User: How does a small helical binder cover a protein face made mostly of strands, where greasy methionines and tyrosines lie among charged side chains and exposed backbone groups? The target is a DUF1934 domain-containing protein from Oenococcus, and the binder is a 63-residue minibinder.

Target sequence: MTKEFKTPINIEITSDVDRAGDKENVHQQAQGSLLFNEDHSYTILYDMAGDLVRLEIAPEKTRTVYFGHNGKTVMVYDEMMDQAKSTYMSDYGAMDMLVKTASVDFDQVDGQGMLHIKYELFQNEASLGKFDLTLQFVPTVSTID

Starting binder: NRRPYGRAGRIHEAHELYIYLKLLEILYENLVAMGGEAEALAREVYEEIEDTKEVIEEIKRRQ

Predicted complex (target, then binder):
Amino acid sequence: MTKEFKTPINIEITSDVDRAGDKENVHQQAQGSLLFNEDHSYTILYDMAGDLVRLEIAPEKTRTVYFGHNGKTVMVYDEMMDQAKSTYMSDYGAMDMLVKTASVDFDQVDGQGMLHIKYELFQNEASLGKFDLTLQFVPTVSTID
Amino acid sequence: NRRPYGRAGRIHEAHELYIYLKLLEILYENLVAMGGEAEALAREVYEEIEDTKEVIEEIKRRQ
Repeated sequence: MTKEFKTPINIEITSDVDRAGDKENVHQQAQGSLLFNEDHSYTILYDMAGDLVRLEIAPEKTRTVYFGHNGKTVMVYDEMMDQAKSTYMSDYGAMDMLVKTASVDFDQVDGQGMLHIKYELFQNEASLGKFDLTLQFVPTVSTID
Repeated sequence: NRRPYGRAGRIHEAHELYIYLKLLEILYENLVAMGGEAEALAREVYEEIEDTKEVIEEIKRRQ
């Protein structure tokens, strides 16, 4: 029987965006949890200013699904698909995109690790940019009681 | 209303904001190309683009 676990973590989130040579890099921090599930998948949960973000990392680790903005943004990152449909829900309607995933890399030891996703977004065959999303995480260290 | 940090003010992760920004830019260009009755909505979208840029800049200032 596979042993599930849940570990509180501190996360550093790095977003690298390249829009036709216009490059941006942003660092953010969050607190959340790393879960190892019965089916050998991982879940990363974190809070961004009151909004919960959830990442589901498949057992084979070549696929991750990102649920952001209280579930209104769904990004499918899958190395095995040429393009995956993803959706952003806005006041202007559902905005569909296609995701071409260059890589999904996940590793952890004792709650410390990294998720690194490299991808390009398309709408109607036009590139919206190249993205490099990295979550670096460590267990929340001992508390003082 | 949606000012000054309408929909962009509810987005807190930078990579989502950049996605939203690009989608808005495409919507804006389409509305401008339509002209006529679409001009009012184009102005609304333009303001949302500027709001989104400001949210991104605020996040960057906190680094």

Advisor: It has to bury the nonpolar surface while giving polar groups partners to replace the water they lose. Every structure and binding verdict here is computed, not measured. Each trial makes one substitution in the incumbent, the best design so far, and only a variant that ranks higher is carried forward.

User: Is the L21M variant predicted to bind worse than the starting design?

Advisor: No, they are comparable. Binder Leu21, in the first helix, only grazes target Arg19, and methionine does the same. A more flexible nonpolar chain apparently finds nothing extra to hold, so the start remains the incumbent.

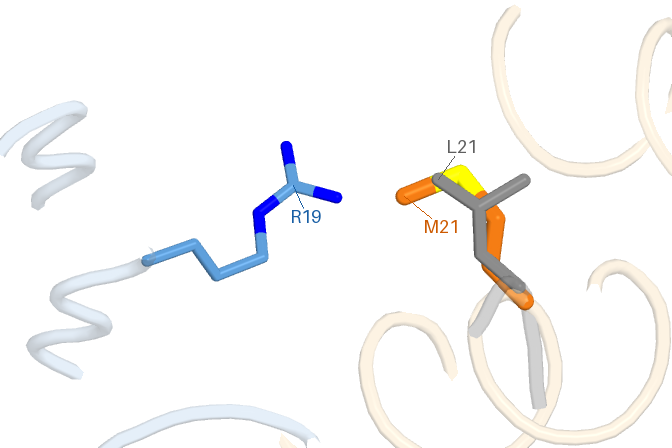
L21M beside target Arg19, with the old side chain in gray, the new one in orange and target residues in blue. Dashes in these pictures mark polar contacts in a single prediction; a bond that most other predictions lack is treated as absent in the text.

User: Does V45L weaken or strengthen predicted binding?

Advisor: Neither; it holds steady. Binder Val45, in the second helix, rests against Tyr92 in a target loop. Leucine keeps that contact, but its extra carbon brings no new partner, and valine stays.

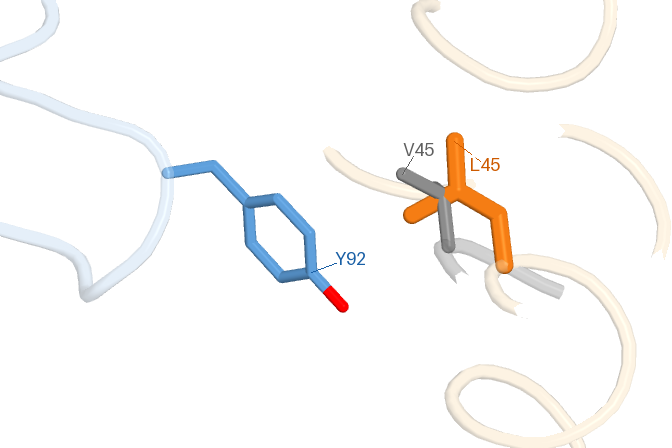
The binder's V45L substitution with target Tyr92.

User: Does R7Q compromise binding relative to the incumbent?

Advisor: No, it is a predicted improvement. Arg7, in the binder loop before the first helix, hardly reaches target Asp91. Glutamine hydrogen-bonds to the backbone of target Met89 and Asp91 and lies against Ser90 and Asp91, while binder Ile19 gains contact with target Tyr88. The shorter, neutral amide seems to fit this target loop better than arginine does, despite the acid nearby. The R7Q variant becomes the incumbent.

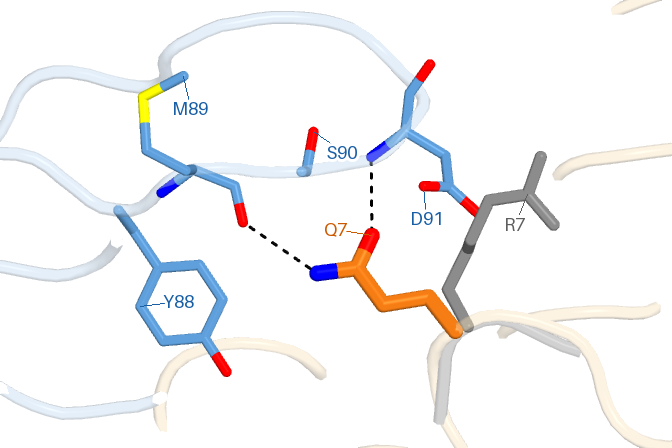
R7Q with target Tyr88, Met89, Ser90 and Asp91.

User: Is the E48Q variant worse at binding than this new incumbent?

Advisor: No, the predictions are similar. Binder Glu48, in the second helix, skims target Tyr92, as does glutamine, so the charge appears to matter little. Elsewhere, binder Glu13 gains contact with target Met48 and binder His15 loses its packing against target Tyr66. Glutamate stays.

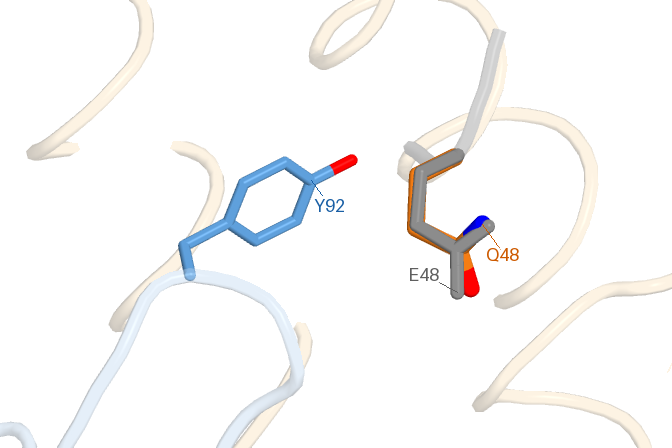
E48Q shown with target Tyr92.

User: Does L21I make modelled binding weaker or stronger?

Advisor: Neither. Isoleucine branches closer to the backbone and gives up leucine's faint contact with target Arg19, leaving no steady partner. Binder His15 also stops packing against target Tyr66. These losses carry no evident cost, and the incumbent stands.

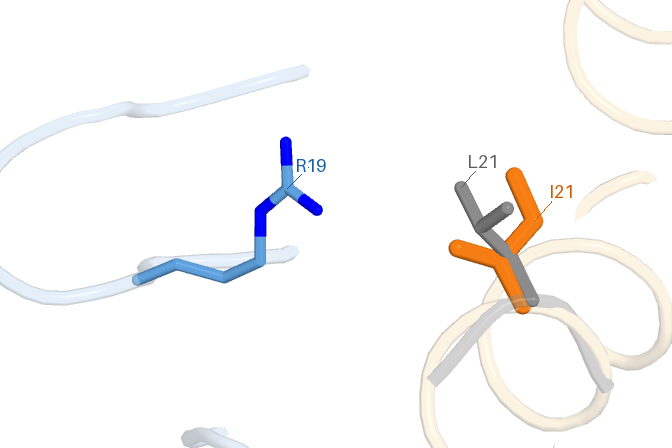
L21I shown with target Arg19.

User: Does H15Q compromise binding?

Advisor: No, it is predicted to match the incumbent. Binder His15, early in the first helix, sits against target Tyr66 and Leu133 and hydrogen-bonds to Tyr119. Glutamine keeps the bond and the Leu133 contact, though the Tyr66 packing goes, as does the contact between binder Ile26 and target Leu128. An amide can mimic a histidine ring nitrogen, which may be enough here. Histidine is retained.

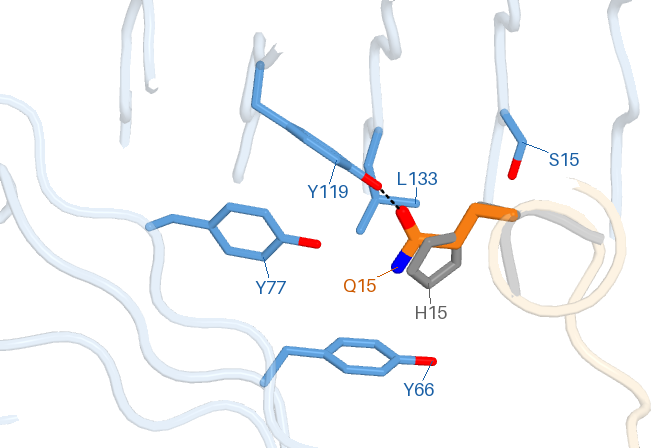
H15Q among target Ser15, Tyr66, Tyr77, Tyr119 and Leu133.

User: Is the L23R variant a poorer binder than the incumbent?

Advisor: Yes, it is predicted to be worse. Binder Leu23, in the first helix, nestles against target Tyr88, Met95 and Met97, and arginine keeps only Met95. Binder Ile19 also loses target Tyr88, and binder Tyr18 loses its hydrogen bond to target Glu24. New contacts, including a bond from binder Glu16 to target Thr73, do not make up the difference. A charged group probably suits this greasy patch poorly, so leucine stays.

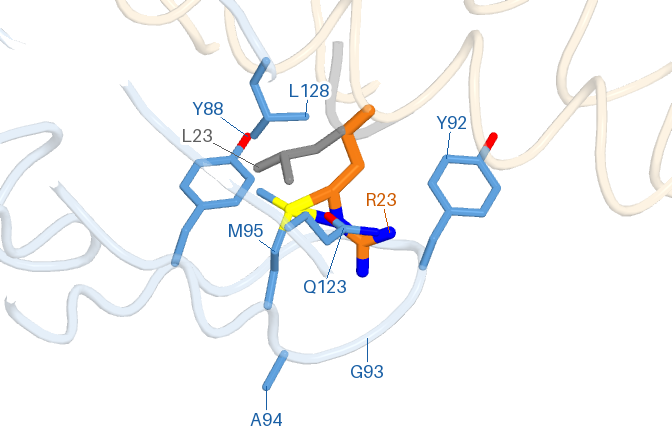
L23R with target residues including Tyr88, Met95, Gln123 and Leu128.

User: Does H12I weaken or strengthen binding to the target?

Advisor: It weakens predicted binding. His12, in the binder's opening loop, lies against target Met48, Ala49 and Asp51, and its backbone hydrogen-bonds to target Gln28. Isoleucine keeps the backbone bond and Met48 but loses Ala49 and Asp51, although binder Glu13 picks up contact with Met48. A flat, polar ring seems to suit this partly acidic spot better than a branched hydrocarbon. The substitution is dropped.

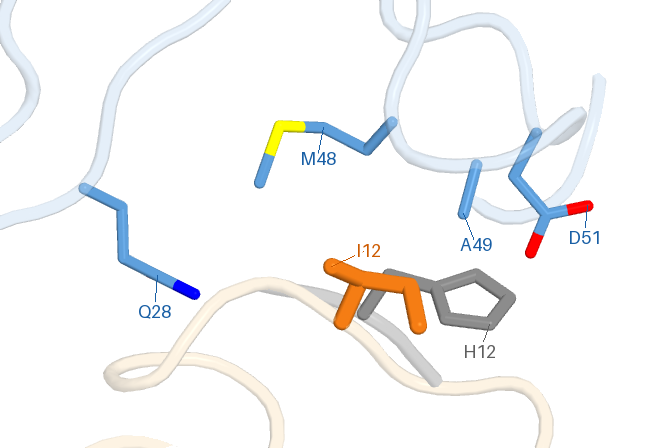
H12I with target Gln28, Met48, Ala49 and Asp51.

User: At the same position, does H12D compromise binding?

Advisor: Yes, and the predicted loss is large. Aspartate keeps the backbone bond to target Gln28 and touches Met48 and Ala49, but like isoleucine it loses Asp51. Farther along the loop, binder Gln7 loses its bonds to the backbone of target Met89 and Asp91 and its contact with Ser90, while binder Gly9 and Ile11 gain contacts with target His69. Repulsion between the two aspartates may shift the loop, which would explain the greater damage. Histidine stays.

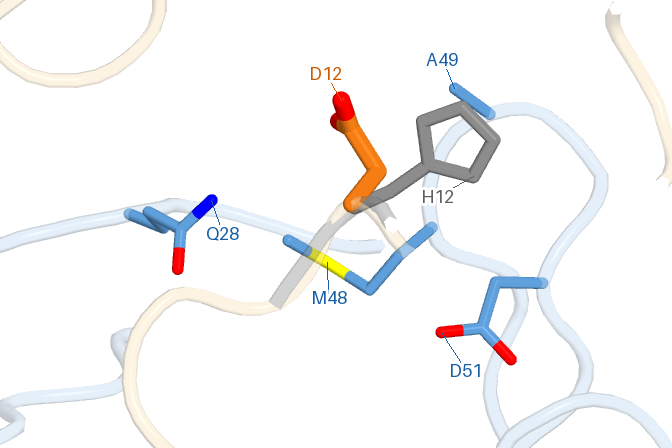
H12D with target Gln28, Met48, Ala49 and Asp51.

User: Does the L21E variant bind worse than the incumbent?

Advisor: No, they are expected to be comparable. Glutamate turns leucine's glancing contact with target Arg19 into a salt bridge, but binder Glu25 loses its own bridge to that arginine. Binder Ile26 also gains contact with target Gln123. One acid appears simply to take over from another, and leucine is kept.

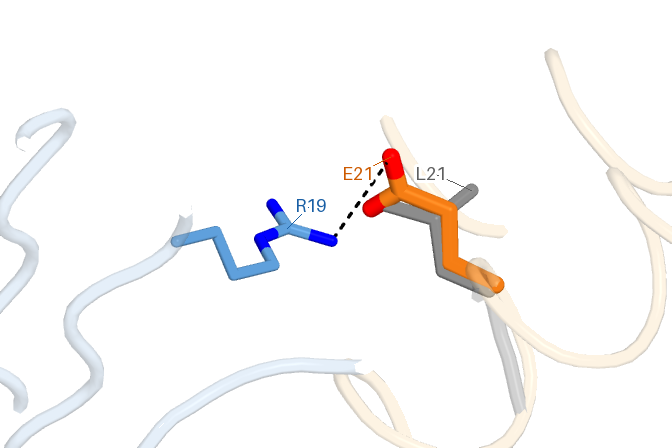
L21E shown with target Arg19.

User: Which way does E13D move predicted binding?

Advisor: It stays level. Glu13, in the binder loop, hydrogen-bonds to target Tyr46 and Tyr66 and leans on Tyr46. The shorter aspartate loses that packing but keeps both bonds, suggesting that the carboxylate matters more than the chain length. Changes elsewhere are mixed: binder His12 gains a backbone bond to target Asp51, while binder Glu57 comes near the like charge of target Glu24. The incumbent is unchanged.

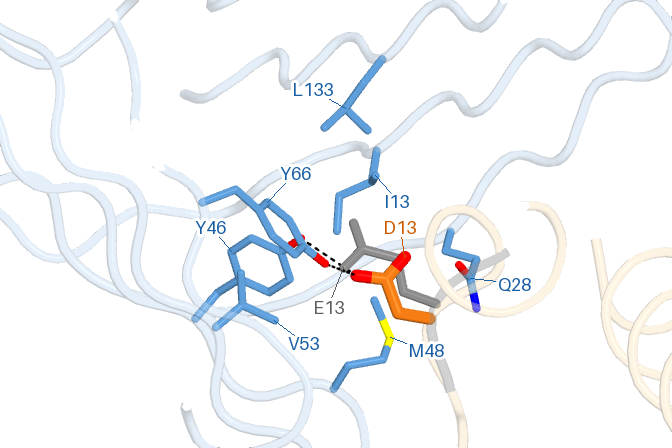
E13D with target residues including Ile13, Tyr46, Met48 and Tyr66.

User: Does E48N cost any binding?

Advisor: No, it matches the incumbent in the predictions. Where binder Glu48 only brushes target Tyr92, asparagine forms a hydrogen bond, and binder Gln63 gains packing against target His27. A bond at the rim may do little more than replace one to water. The substitution is not carried forward.

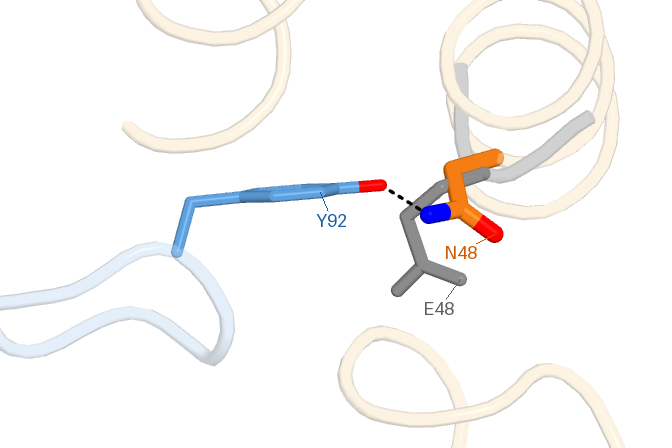
E48N shown with target Tyr92.

User: Is the K22S variant worse at binding than the incumbent?

Advisor: No, it is predicted to be better. Binder Lys22, in the first helix, touches target Leu128 but puts a positive charge near target Arg19. Serine hydrogen-bonds to that arginine and to the backbone of Leu128 while keeping the Leu128 packing. Binder Leu21 now settles against Arg19 and binder Leu23 against Leu128, although binder Tyr18 loses its bond to target Glu24 and its contact with Val26. Relief of repulsion and a closer fit probably both contribute. K22S joins R7Q in the incumbent.

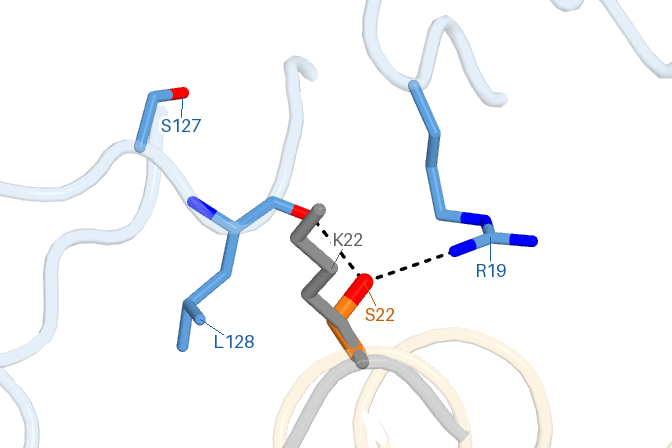
K22S with target Arg19, Ser127 and Leu128.

User: With serine next door, does L23R weaken or strengthen binding?

Advisor: It again weakens modelled binding. Binder Leu23 now contacts target Tyr88, Met95, Met97 and Leu128. Arginine keeps the methionines and hydrogen-bonds to target Gln123, but loses Tyr88 and Leu128, and binder Ile19 parts from target Met75 and Tyr88. In both backgrounds, added polar bonds seem unable to repay disrupted nonpolar packing. Leucine stays.

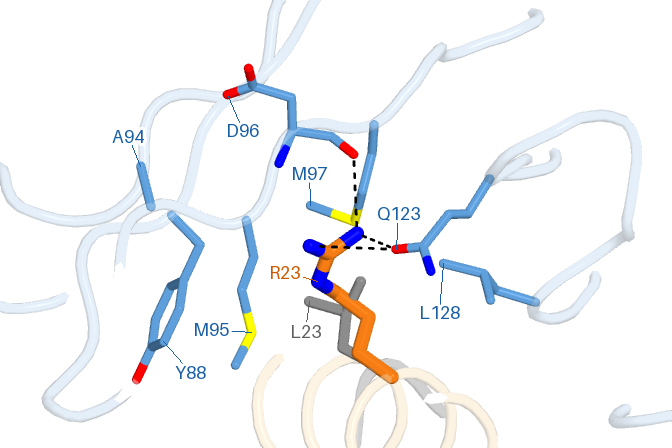
L23R with target residues including Tyr88, Met95, Met97, Gln123 and Leu128.

User: Does A14S compromise binding relative to the incumbent?

Advisor: Yes, it is predicted to. Binder Ala14, at the start of the first helix, touches target Val26 and bonds through its backbone to target Gln28. Serine keeps both and adds hydrogen bonds to target Ser15 and Gln28. However, binder His15 loses its bonds to target Ser15 and Tyr66, and binder Glu13 loses contact with target Ile13. Making room for the hydroxyl may displace its neighbours, and stripping its water may cost something too. Alanine is kept.

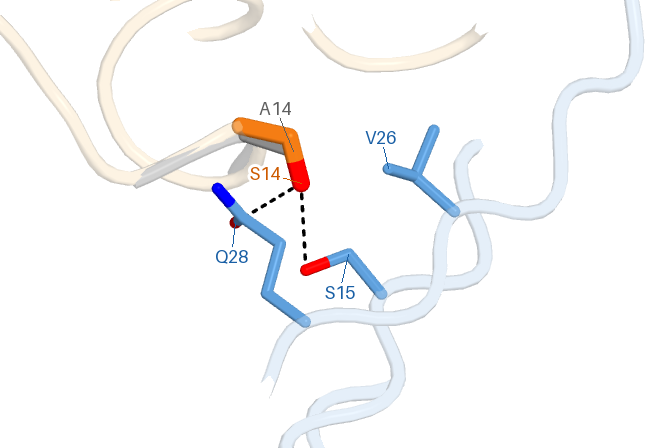
A14S with target Ser15, Val26 and Gln28.

User: Is binding expected to weaken or strengthen with I26T?

Advisor: Neither; it is steady. Binder Ile26, in the first helix, rests on target Leu128, whereas the smaller threonine only skims Leu128 and Gln123. Hydrogen bonds from binder Ser22 to target Arg19 and from binder His15 to target Tyr66 also go, while His15 gains packing against target Tyr119. The contacts do not explain why the losses cost so little. Isoleucine stays.

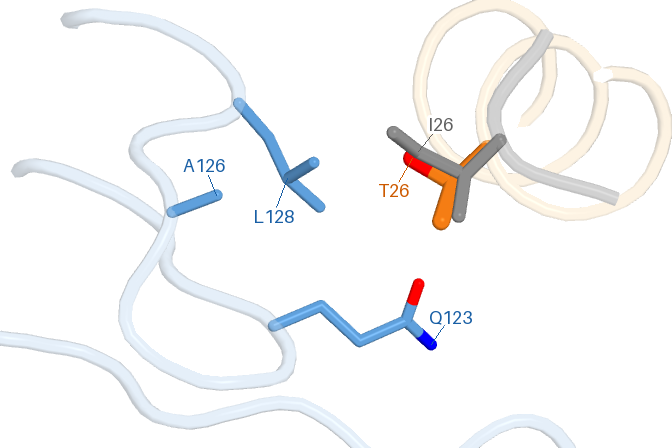
I26T with target Gln123, Ala126 and Leu128.

User: Does Y18E compromise binding?

Advisor: No, computed binding is about the same. Binder Tyr18, in the first helix, lies against target Val17 and Glu24. Glutamate keeps both contacts and adds a salt bridge and a backbone hydrogen bond to target Arg19, but brings its negative charge close to Glu24. Binder His15 also loses its bonds to target Ser15 and Tyr66. Gains and penalties plausibly cancel, and tyrosine remains.

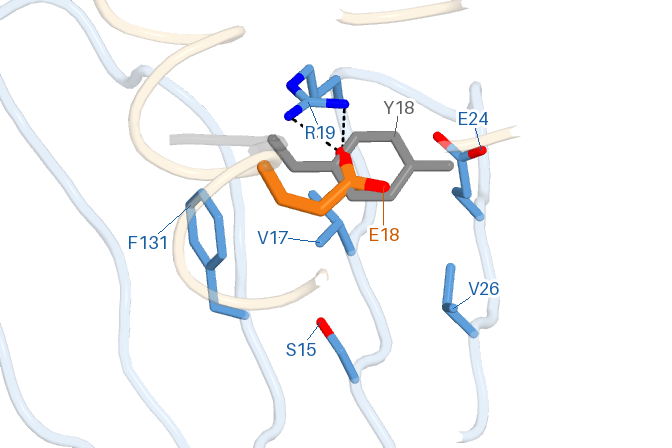
Y18E with target residues including Val17, Arg19 and Glu24.

User: Is the Q7F variant worse at binding than the incumbent?

Advisor: No, the two are predicted to be comparable. Phenylalanine cannot make the side-chain bonds from binder Gln7 to the target backbone, but it keeps contact with target Ser90 and Asp91 and extends to His69 and Tyr88. Binder Tyr20 also reaches target Ser90. Broader packing seems to stand in for the hydrogen bonds. Glutamine is retained.

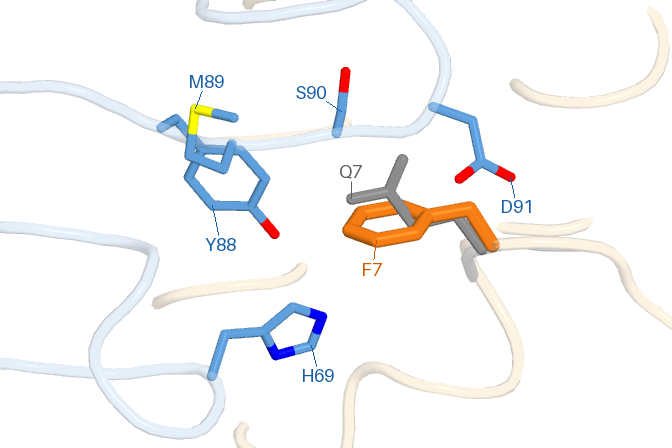
Q7F with target His69, Tyr88, Met89, Ser90 and Asp91.

User: Does E44Q weaken or strengthen binding?

Advisor: Neither, according to the prediction. Binder Glu44, in the second helix, makes only marginal contact with target Tyr92. Glutamine does likewise and nothing else shifts, so this charge appears unimportant to the interface. The incumbent stands.

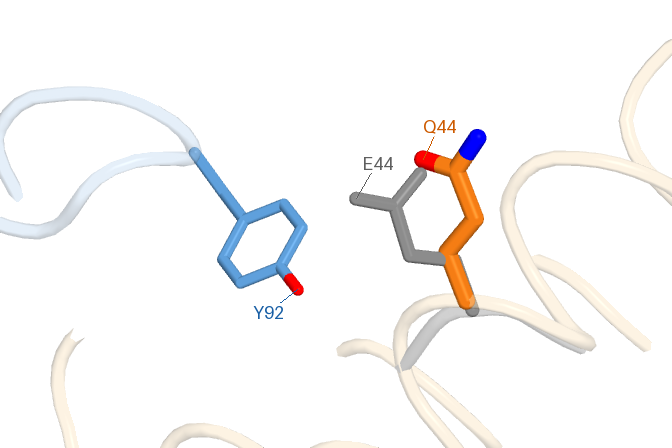
E44Q shown with target Tyr92.

User: Which design ranks best overall?

Advisor: The one carrying R7Q and K22S. It is predicted to bind far better than the start, and its interface is modelled with confidence, though whether it really binds is unknown.

Final binder: NRRPYGQAGRIHEAHELYIYLSLLEILYENLVAMGGEAEALAREVYEEIEDTKEVIEEIKRRQ

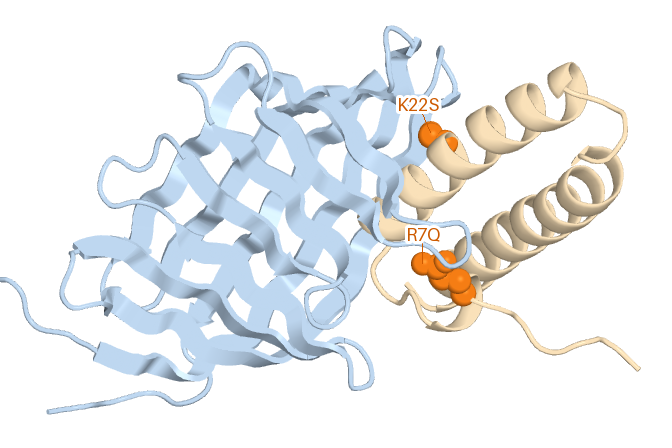
The whole final complex, with the target in pale blue, the binder in pale orange and the side chains that differ from the start as orange spheres.

User: What does this target want from a binder?

Advisor: The predictions favor a nonpolar centre on the first helix. Binder Ile19, never varied here, contacts target Met75, Tyr88, Met97, Leu121 and Phe131, and beside it binder Leu23 outperforms arginine. At binder position 22 they favor small, neutral serine over lysine, whose charge sits near target Arg19, and at position 14 alanine over serine.

In the binder's opening loop, they favor histidine at 12, facing target Met48, Ala49 and Asp51. Either acid serves at 13, bonding to target Tyr46 and Tyr66. Position 7 does best with a side chain that engages the target loop around Ser90, whether through glutamine's hydrogen bonds or phenylalanine's packing.

Binder positions 15, 18, 21, 26, 44, 45 and 48 tolerate the substitutions tried without predicted gain. The choices to avoid are arginine at 7 or 23, lysine at 22, serine at 14, and isoleucine or especially aspartate at 12. Any new hydrogen bond or salt bridge should be weighed against the neighbouring contacts it displaces.